# Editing a nanobody against a RelE/ParE family toxin

The target is a RelE/ParE family toxin from a type II toxin-antitoxin system of Alphaproteobacteria. Its site combines strands with neighbouring loops and offers hydrophobic and basic side chains.

Target sequence: MQPPVNVLQACFYMSKSGRQPVREWLLEMTREDRPTIGEDIKTLEYCWPVGMPRCRAIKGVRHMYEVRSNISDGRTARVLFLLNGGQMVLLHGFLK

Starting nanobody: EVQLVESGGGLVQAGGSLRLSCVASGIGSNLDFMAWYRQPPGNERDWVATILVDLALYADSVKGRFTVSRDNAKNTLYLQMNSLEPEDTATYYCWDYVNEIWGQGTLVTVSS

Co-folded model of the target and the binder:
């Protein structure tokens, strides 16, 4: 039995001004919803590739995807990321 | 309700330049995650460029020739198109990823 190995490594995009938009957005999430989003991102790290409904490729944009999390009150959290050399670079988060 | 209105299209000779504008309006409008797509005559809509916060991404076919930018004070997304080629002929649309709304499009015709 082999130990688990990450297929991808998630990291926060850092803007030129030093801001990390997804990190800041996650801090605005409730203590209930934040772990749900984190667990879905972690699932992609270990289980890539992952398809719908958890992960969707962004139409026409090479290497860009969104991970989707079902959170409280029937909402869906969407986190956009770019694949780069084994990294999931987390770019933008929003609710729907 | 968010609305997007493109303008700046027209007829231009190969090698020329155009600047397209996409004005966003309405409650909830936001330029943080926007894109340009284009639909050549008789073809499907193709991705051109995406702007996301301070990151810009481009399709290979336009990289180095097109520049996407925005002016938050005017709530306007821009596409600067240089070194235009006949294959750039298309209706250009802006797209708001968050609100999932298209503009009506602006036609660009590049003559040889």
């Amino acid at each position: 039995m082999q130990p688990p190995v990450n297929v991808l490594q998630a990291c926060f995009y850092m803007s030129k001004s030093g801001r990390q938009p997804v990190r800041e957005w996650l801090l605005e999430m409730t203590r209930e919803d934040r772990p749900t989003i984190g667990e879905d991102i972690k699932t992609l790290e270990y289980c890539w590739p992952v398809g719908m409904p958890r992960c969707r490729a962004i139409k026409g944009v090479r290497h860009m995807y969104e991970v989707r999390s079902n959170i409280s009150d029937g909402r869906t959290a969407r986190v956009l990321f770019l694949l780069n050399g084994g990294q999931m670079v987390l770019l933008h988060g929003f609710l729907k | 309700e968010v609305q997007l209105v493109e303008s700046g299209g027209g007829l231009v000779q190969a090698g020329g330049s155009l600047r397209l504008s996409c004005v966003a309006s309405g409650i909830g409008s936001n330029l943080d995650f926007m894109a340009w797509y284009r639909q050549p005559p008789g073809n499907e809509r193709d991705w051109v460029a995406t702007i996301l916060v301070d990151l810009a991404l481009y399709a290979d076919s336009v990289k180095g020739r097109f520049t996407v930018s925005r002016d938050n004070a005017k709530n306007t997304l821009y596409l600067q198109m240089n070194s235009l080629e006949p294959e750039d002929t298309a209706t250009y649309y802006c797209w708001d990823y968050v609100n999932e709304i298209w503009g009506q499009g602006t036609l660009v015709t590049v003559s040889s």

Numbering runs sequentially along each chain, without an antibody scheme. Every structure and outcome here is a prediction, with no measurement behind it. Each variant is compared with the parent sequence, the best design up to that point.

## Y97I

Problem: Binder Y97, in CDR3, rests against target I58. Would Y97I outcompete the parent sequence?

Solution: No, it is predicted to lose. No reliable placement emerges; isoleucine may lack the ring's reach.

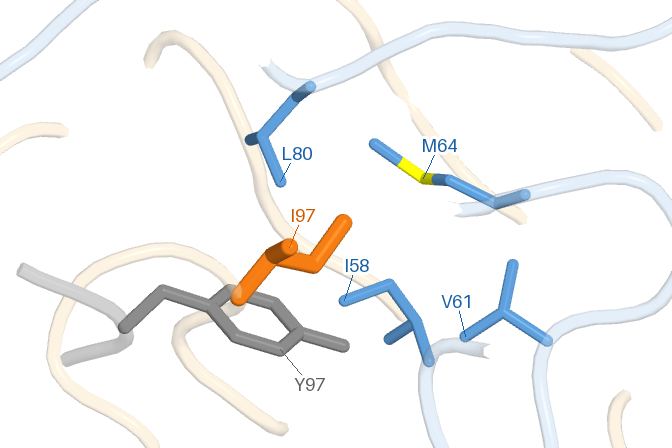
Y97I beside target I58, V61, M64 and L80, with the old side chain gray, the new one orange and target residues blue. Throughout, dashed lines are the polar contacts of just the one model drawn; a bond that most other predictions lack is treated as absent in the text.

## S29A

Problem: Binder S29, in CDR1, has no lasting target contact. Does S29A weaken or strengthen the grip?

Solution: Neither, the predicted grip is essentially unchanged. Alanine also stays clear, which probably explains the tolerance, though binder L55 now meets target Y13. Serine stays.

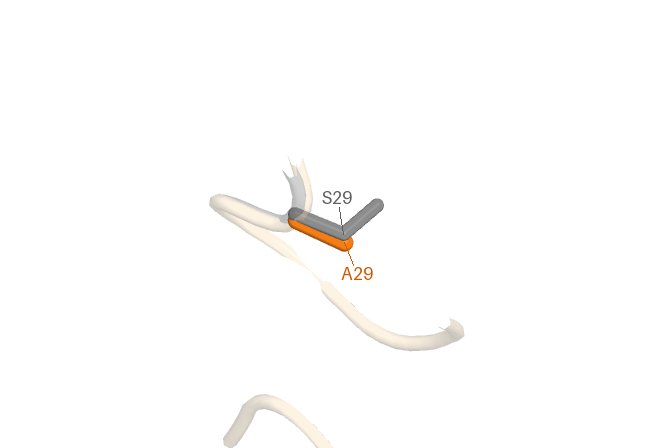
S29A, with no target residue near enough to draw.

## A56P

Problem: Binder A56, in CDR2, makes no regular target contact. Is A56P expected to keep, gain or lose binding?

Solution: It is expected to lose binding, and its position is uncertain. Contacts do not explain this; proline may distort the loop.

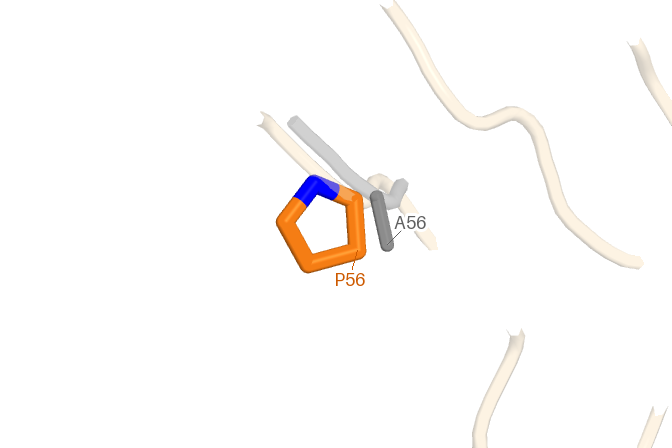
A56P, with no target residue in drawing range.

## L52F

Problem: Binder L52, in CDR2, lies against target L91 and H92. How does L52F affect the favourability of binding?

Solution: Predicted favourability goes down. The variant finds no dependable fit, perhaps because the ring is too bulky here.

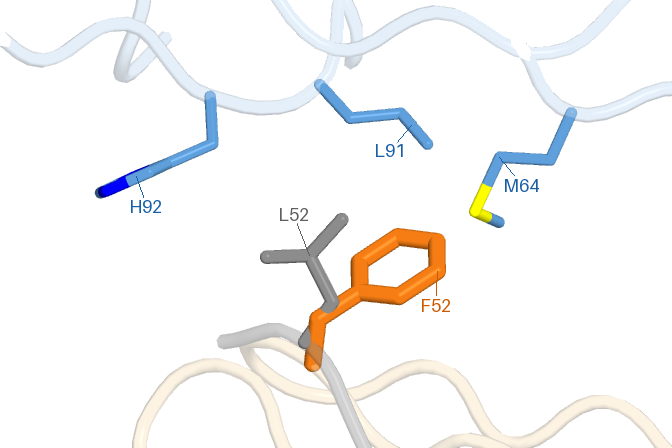
L52F beside target M64, L91 and H92.

## Y97A

Problem: Y97A trims the binder tyrosine touching target I58 to a methyl group. Would it outcompete the parent sequence?

Solution: No, it is predicted to lose badly, with no trustworthy placement. Alanine fares worse than isoleucine, suggesting that side-chain surface matters here.

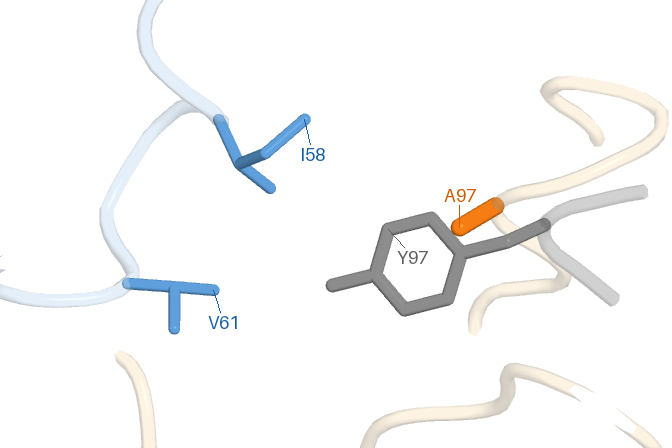
Y97A beside target I58 and V61.

## L57V

Problem: Binder L57, in CDR2, grazes target M64 and L82. Does L57V weaken or strengthen the grip?

Solution: It weakens the predicted grip and leaves the binding geometry uncertain. Shorter valine may fall short of these hydrophobic neighbours.

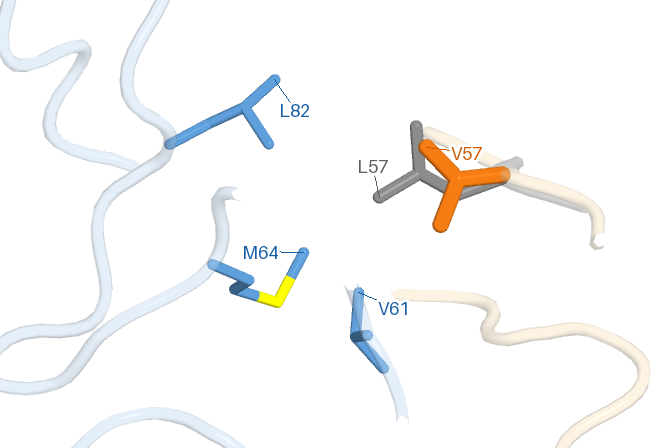
L57V beside target V61, M64 and L82.

## D32E

Problem: Binder D32, in CDR1, has no consistent target partner. Should D32E keep, gain or lose binding?

Solution: It is expected to keep it. Glutamate preserves the charge and finds no partner either, so its extra length apparently matters little. Aspartate stays.

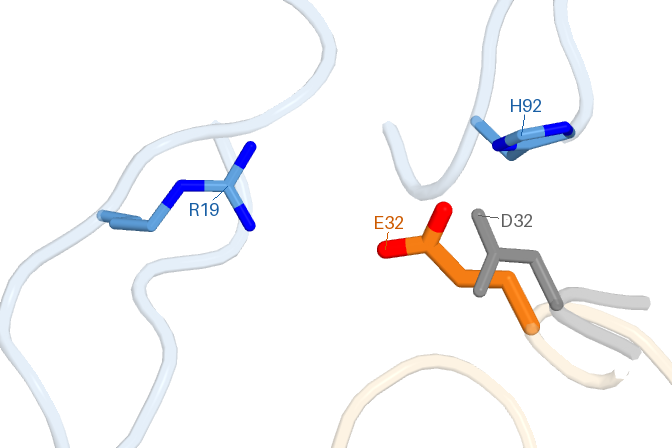
D32E near target R19 and H92.

## D54R

Problem: Binder D54, in CDR2, touches target S15 and hydrogen-bonds to Y13 and the K16 backbone. How does D54R affect the favourability of binding?

Solution: Predicted favourability drops sharply, and no credible arrangement emerges. Arginine probably disrupts those bonds while bringing positive charge near target K16.

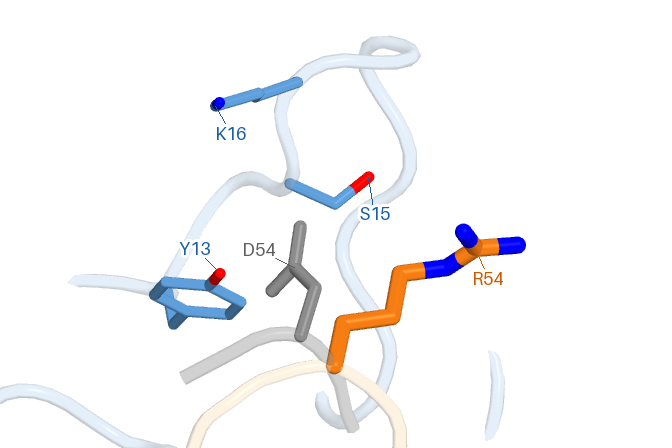
D54R beside target Y13, S15 and K16.

## V98I

Problem: Binder V98, in CDR3, leans on target F94. Would V98I outcompete the parent sequence?

Solution: No, it is predicted to lose. Its placement is unreliable; the extra carbon may crowd the interface.

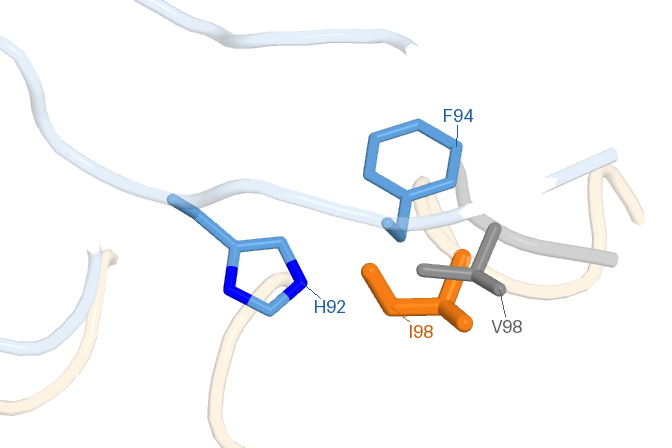
V98I beside target H92 and F94.

## F33A

Problem: Binder F33, in CDR1, presses against target L80 and H92. Does F33A weaken or strengthen the grip?

Solution: It greatly strengthens the predicted grip and enters the parent sequence. Alanine only brushes target H92, but binder L55 gains contact with target Y13. Binder D54 reaches target P21, loses its K16 bond, and bonds to Y13 through its backbone instead. Removing the ring plausibly lets the binder settle better.

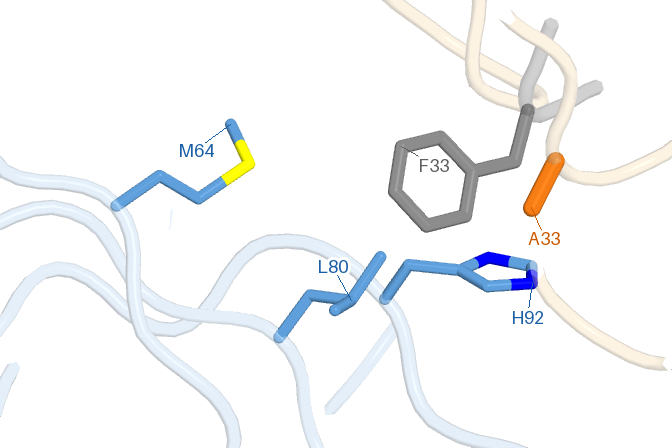
F33A beside target M64, L80 and H92.

## Y97I on the F33A background

Problem: Binder Y97 now touches target I58, and its backbone hydrogen-bonds to R78. Is Y97I expected to keep, gain or lose binding?

Solution: It is expected to lose binding. Isoleucine trades both contacts for target L80, while binder W47 leaves target G60 and binder D54 leaves P21. Tyrosine's longer reach again seems useful.

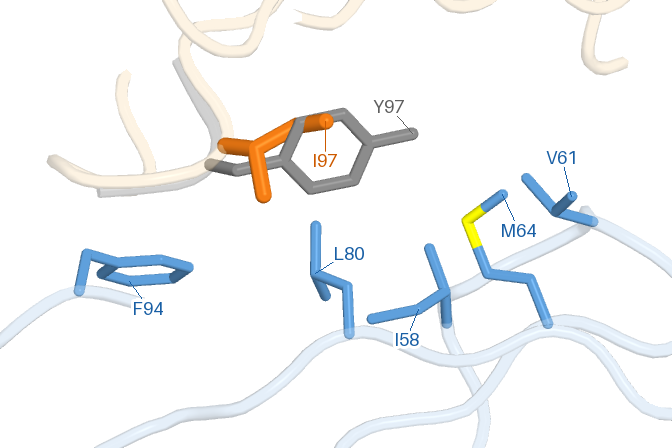
Y97I beside target I58, V61, M64, L80 and F94.

## L55P

Problem: Binder L55, in CDR2, nestles against target Y13 and L91. How does L55P affect the favourability of binding?

Solution: Predicted favourability falls steeply. Proline holds neither partner, and binder D54 loses target S15 and P21. New contacts elsewhere, with target Y13, M64 and L80, apparently cannot replace leucine's packing.

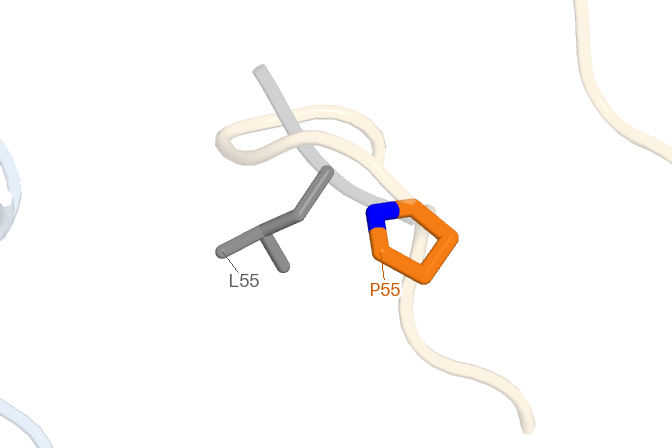
L55P with the parent overlaid on the variant, and no target residue near enough to draw.

## L55E

Problem: L55E puts an acid where the binder's leucine meets target Y13 and L91. Would it outcompete the parent sequence?

Solution: No, it is predicted to lose heavily. Glutamate touches and hydrogen-bonds to target Y13 but gives up L91, and binder D54 loses its backbone bond to Y13. A polar bond seems a poor exchange for hydrophobic contact.

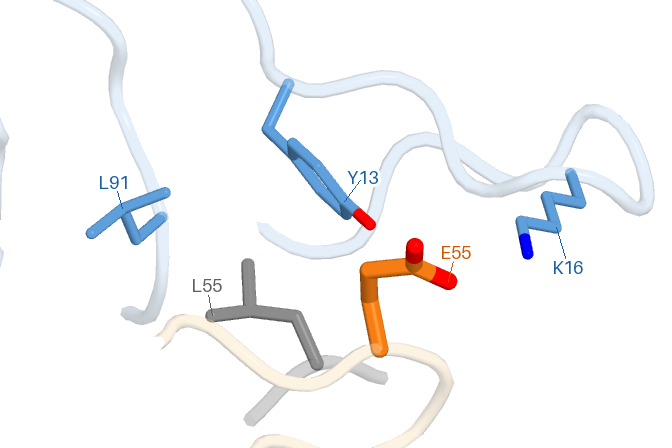
L55E beside target Y13, K16 and L91.

## L52I

Problem: Binder L52 still contacts target L91 and H92. Does L52I weaken or strengthen the grip?

Solution: It strengthens the predicted grip considerably and joins F33A in the parent sequence. Isoleucine keeps both partners and adds target M64. Binder D32 and A33 meet target H92, and binder V53 meets Y13. Binder D54 loses target P21, and the backbone bonds from binder D54 and Y97 disappear. Branching nearer the backbone probably fits these strands better, without phenylalanine's bulk.

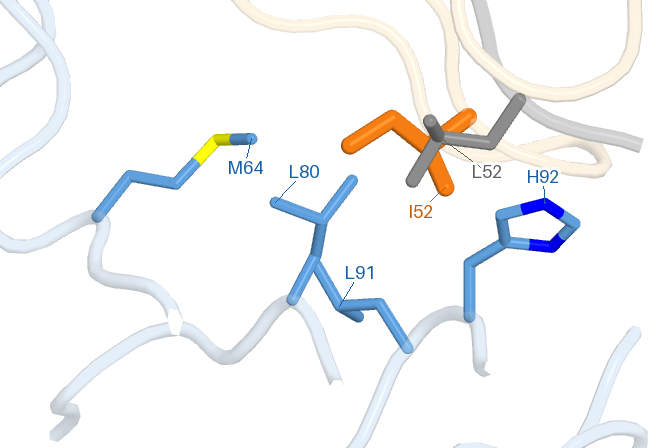
L52I beside target M64, L80, L91 and H92.

## V98G

Problem: Binder V98 touches target F94, and its backbone hydrogen-bonds to K96. Should V98G keep, gain or lose binding?

Solution: It is expected to keep it, and valine stays. The backbones of binder G98 and Y97 bond to target R78. Binder A33 leaves target H92 and joins Y97 against F94, which may offset the missing side chain.

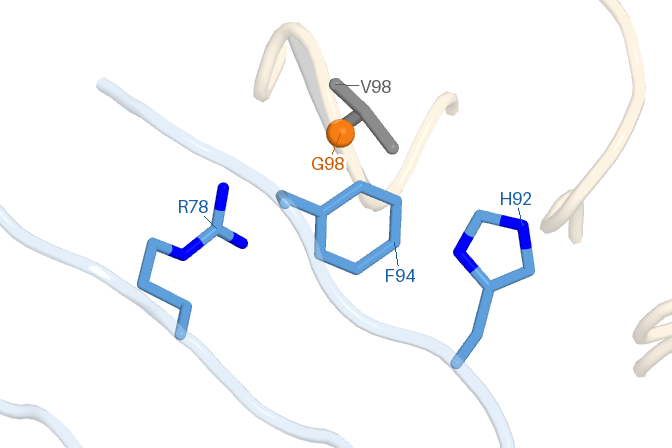
V98G beside target R78, H92 and F94.

## L55G

Problem: L55G removes the binder side chain contacting target Y13 and L91. How does it affect the favourability of binding?

Solution: Predicted favourability drops a long way. Glycine only skims target Y13, and the binder shifts. It gains contacts with target V61, Y13 and S15, but binder D32, W47 and I52 lose H92, G60 and M64 respectively. Leucine likely anchors this loop.

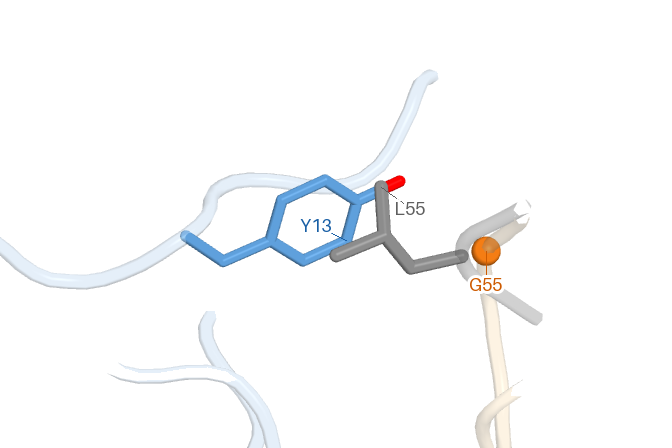
L55G near target Y13, with the parent overlaid on the variant.

## What this target wants

The best design is F33A/L52I, predicted to bind far better than the start, with a confidently modelled interface.

Final sequence: EVQLVESGGGLVQAGGSLRLSCVASGIGSNLDAMAWYRQPPGNERDWVATIIVDLALYADSVKGRFTVSRDNAKNTLYLQMNSLEPEDTATYYCWDYVNEIWGQGTLVTVSS

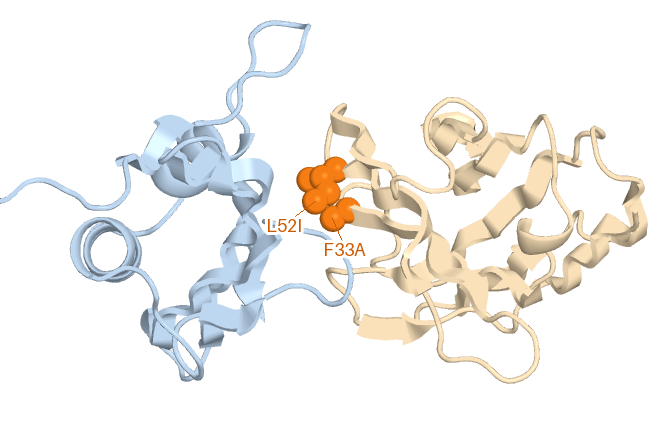
The final complex, with the target pale blue, the binder pale orange and the side chains changed from the start as orange spheres.

The predictions favor well-fitted hydrophobic side chains on the binder: isoleucine at 52 against target M64, L91 and H92, leucine at 55 against Y13 and L91, and tyrosine at 97 against I58, M64 and L80. Small alanine suits position 33, beside target H92, and leucine is preferred to valine at 57.

Binder D54 hydrogen-bonds to target Y13 and the K16 backbone. Binder E100 forms salt bridges with target R56, R78 and K96, while framework Y37 and W47 hold the target's K59–V61 loop; these three binder positions remain untested. Positions 29 and 32 tolerate the mild edits tried, and 98 accepts glycine.

The predictions disfavor phenylalanine at binder 33 or 52, arginine at 54, proline, glutamate or glycine at 55, proline at 56, smaller side chains at 97, and isoleucine at 98.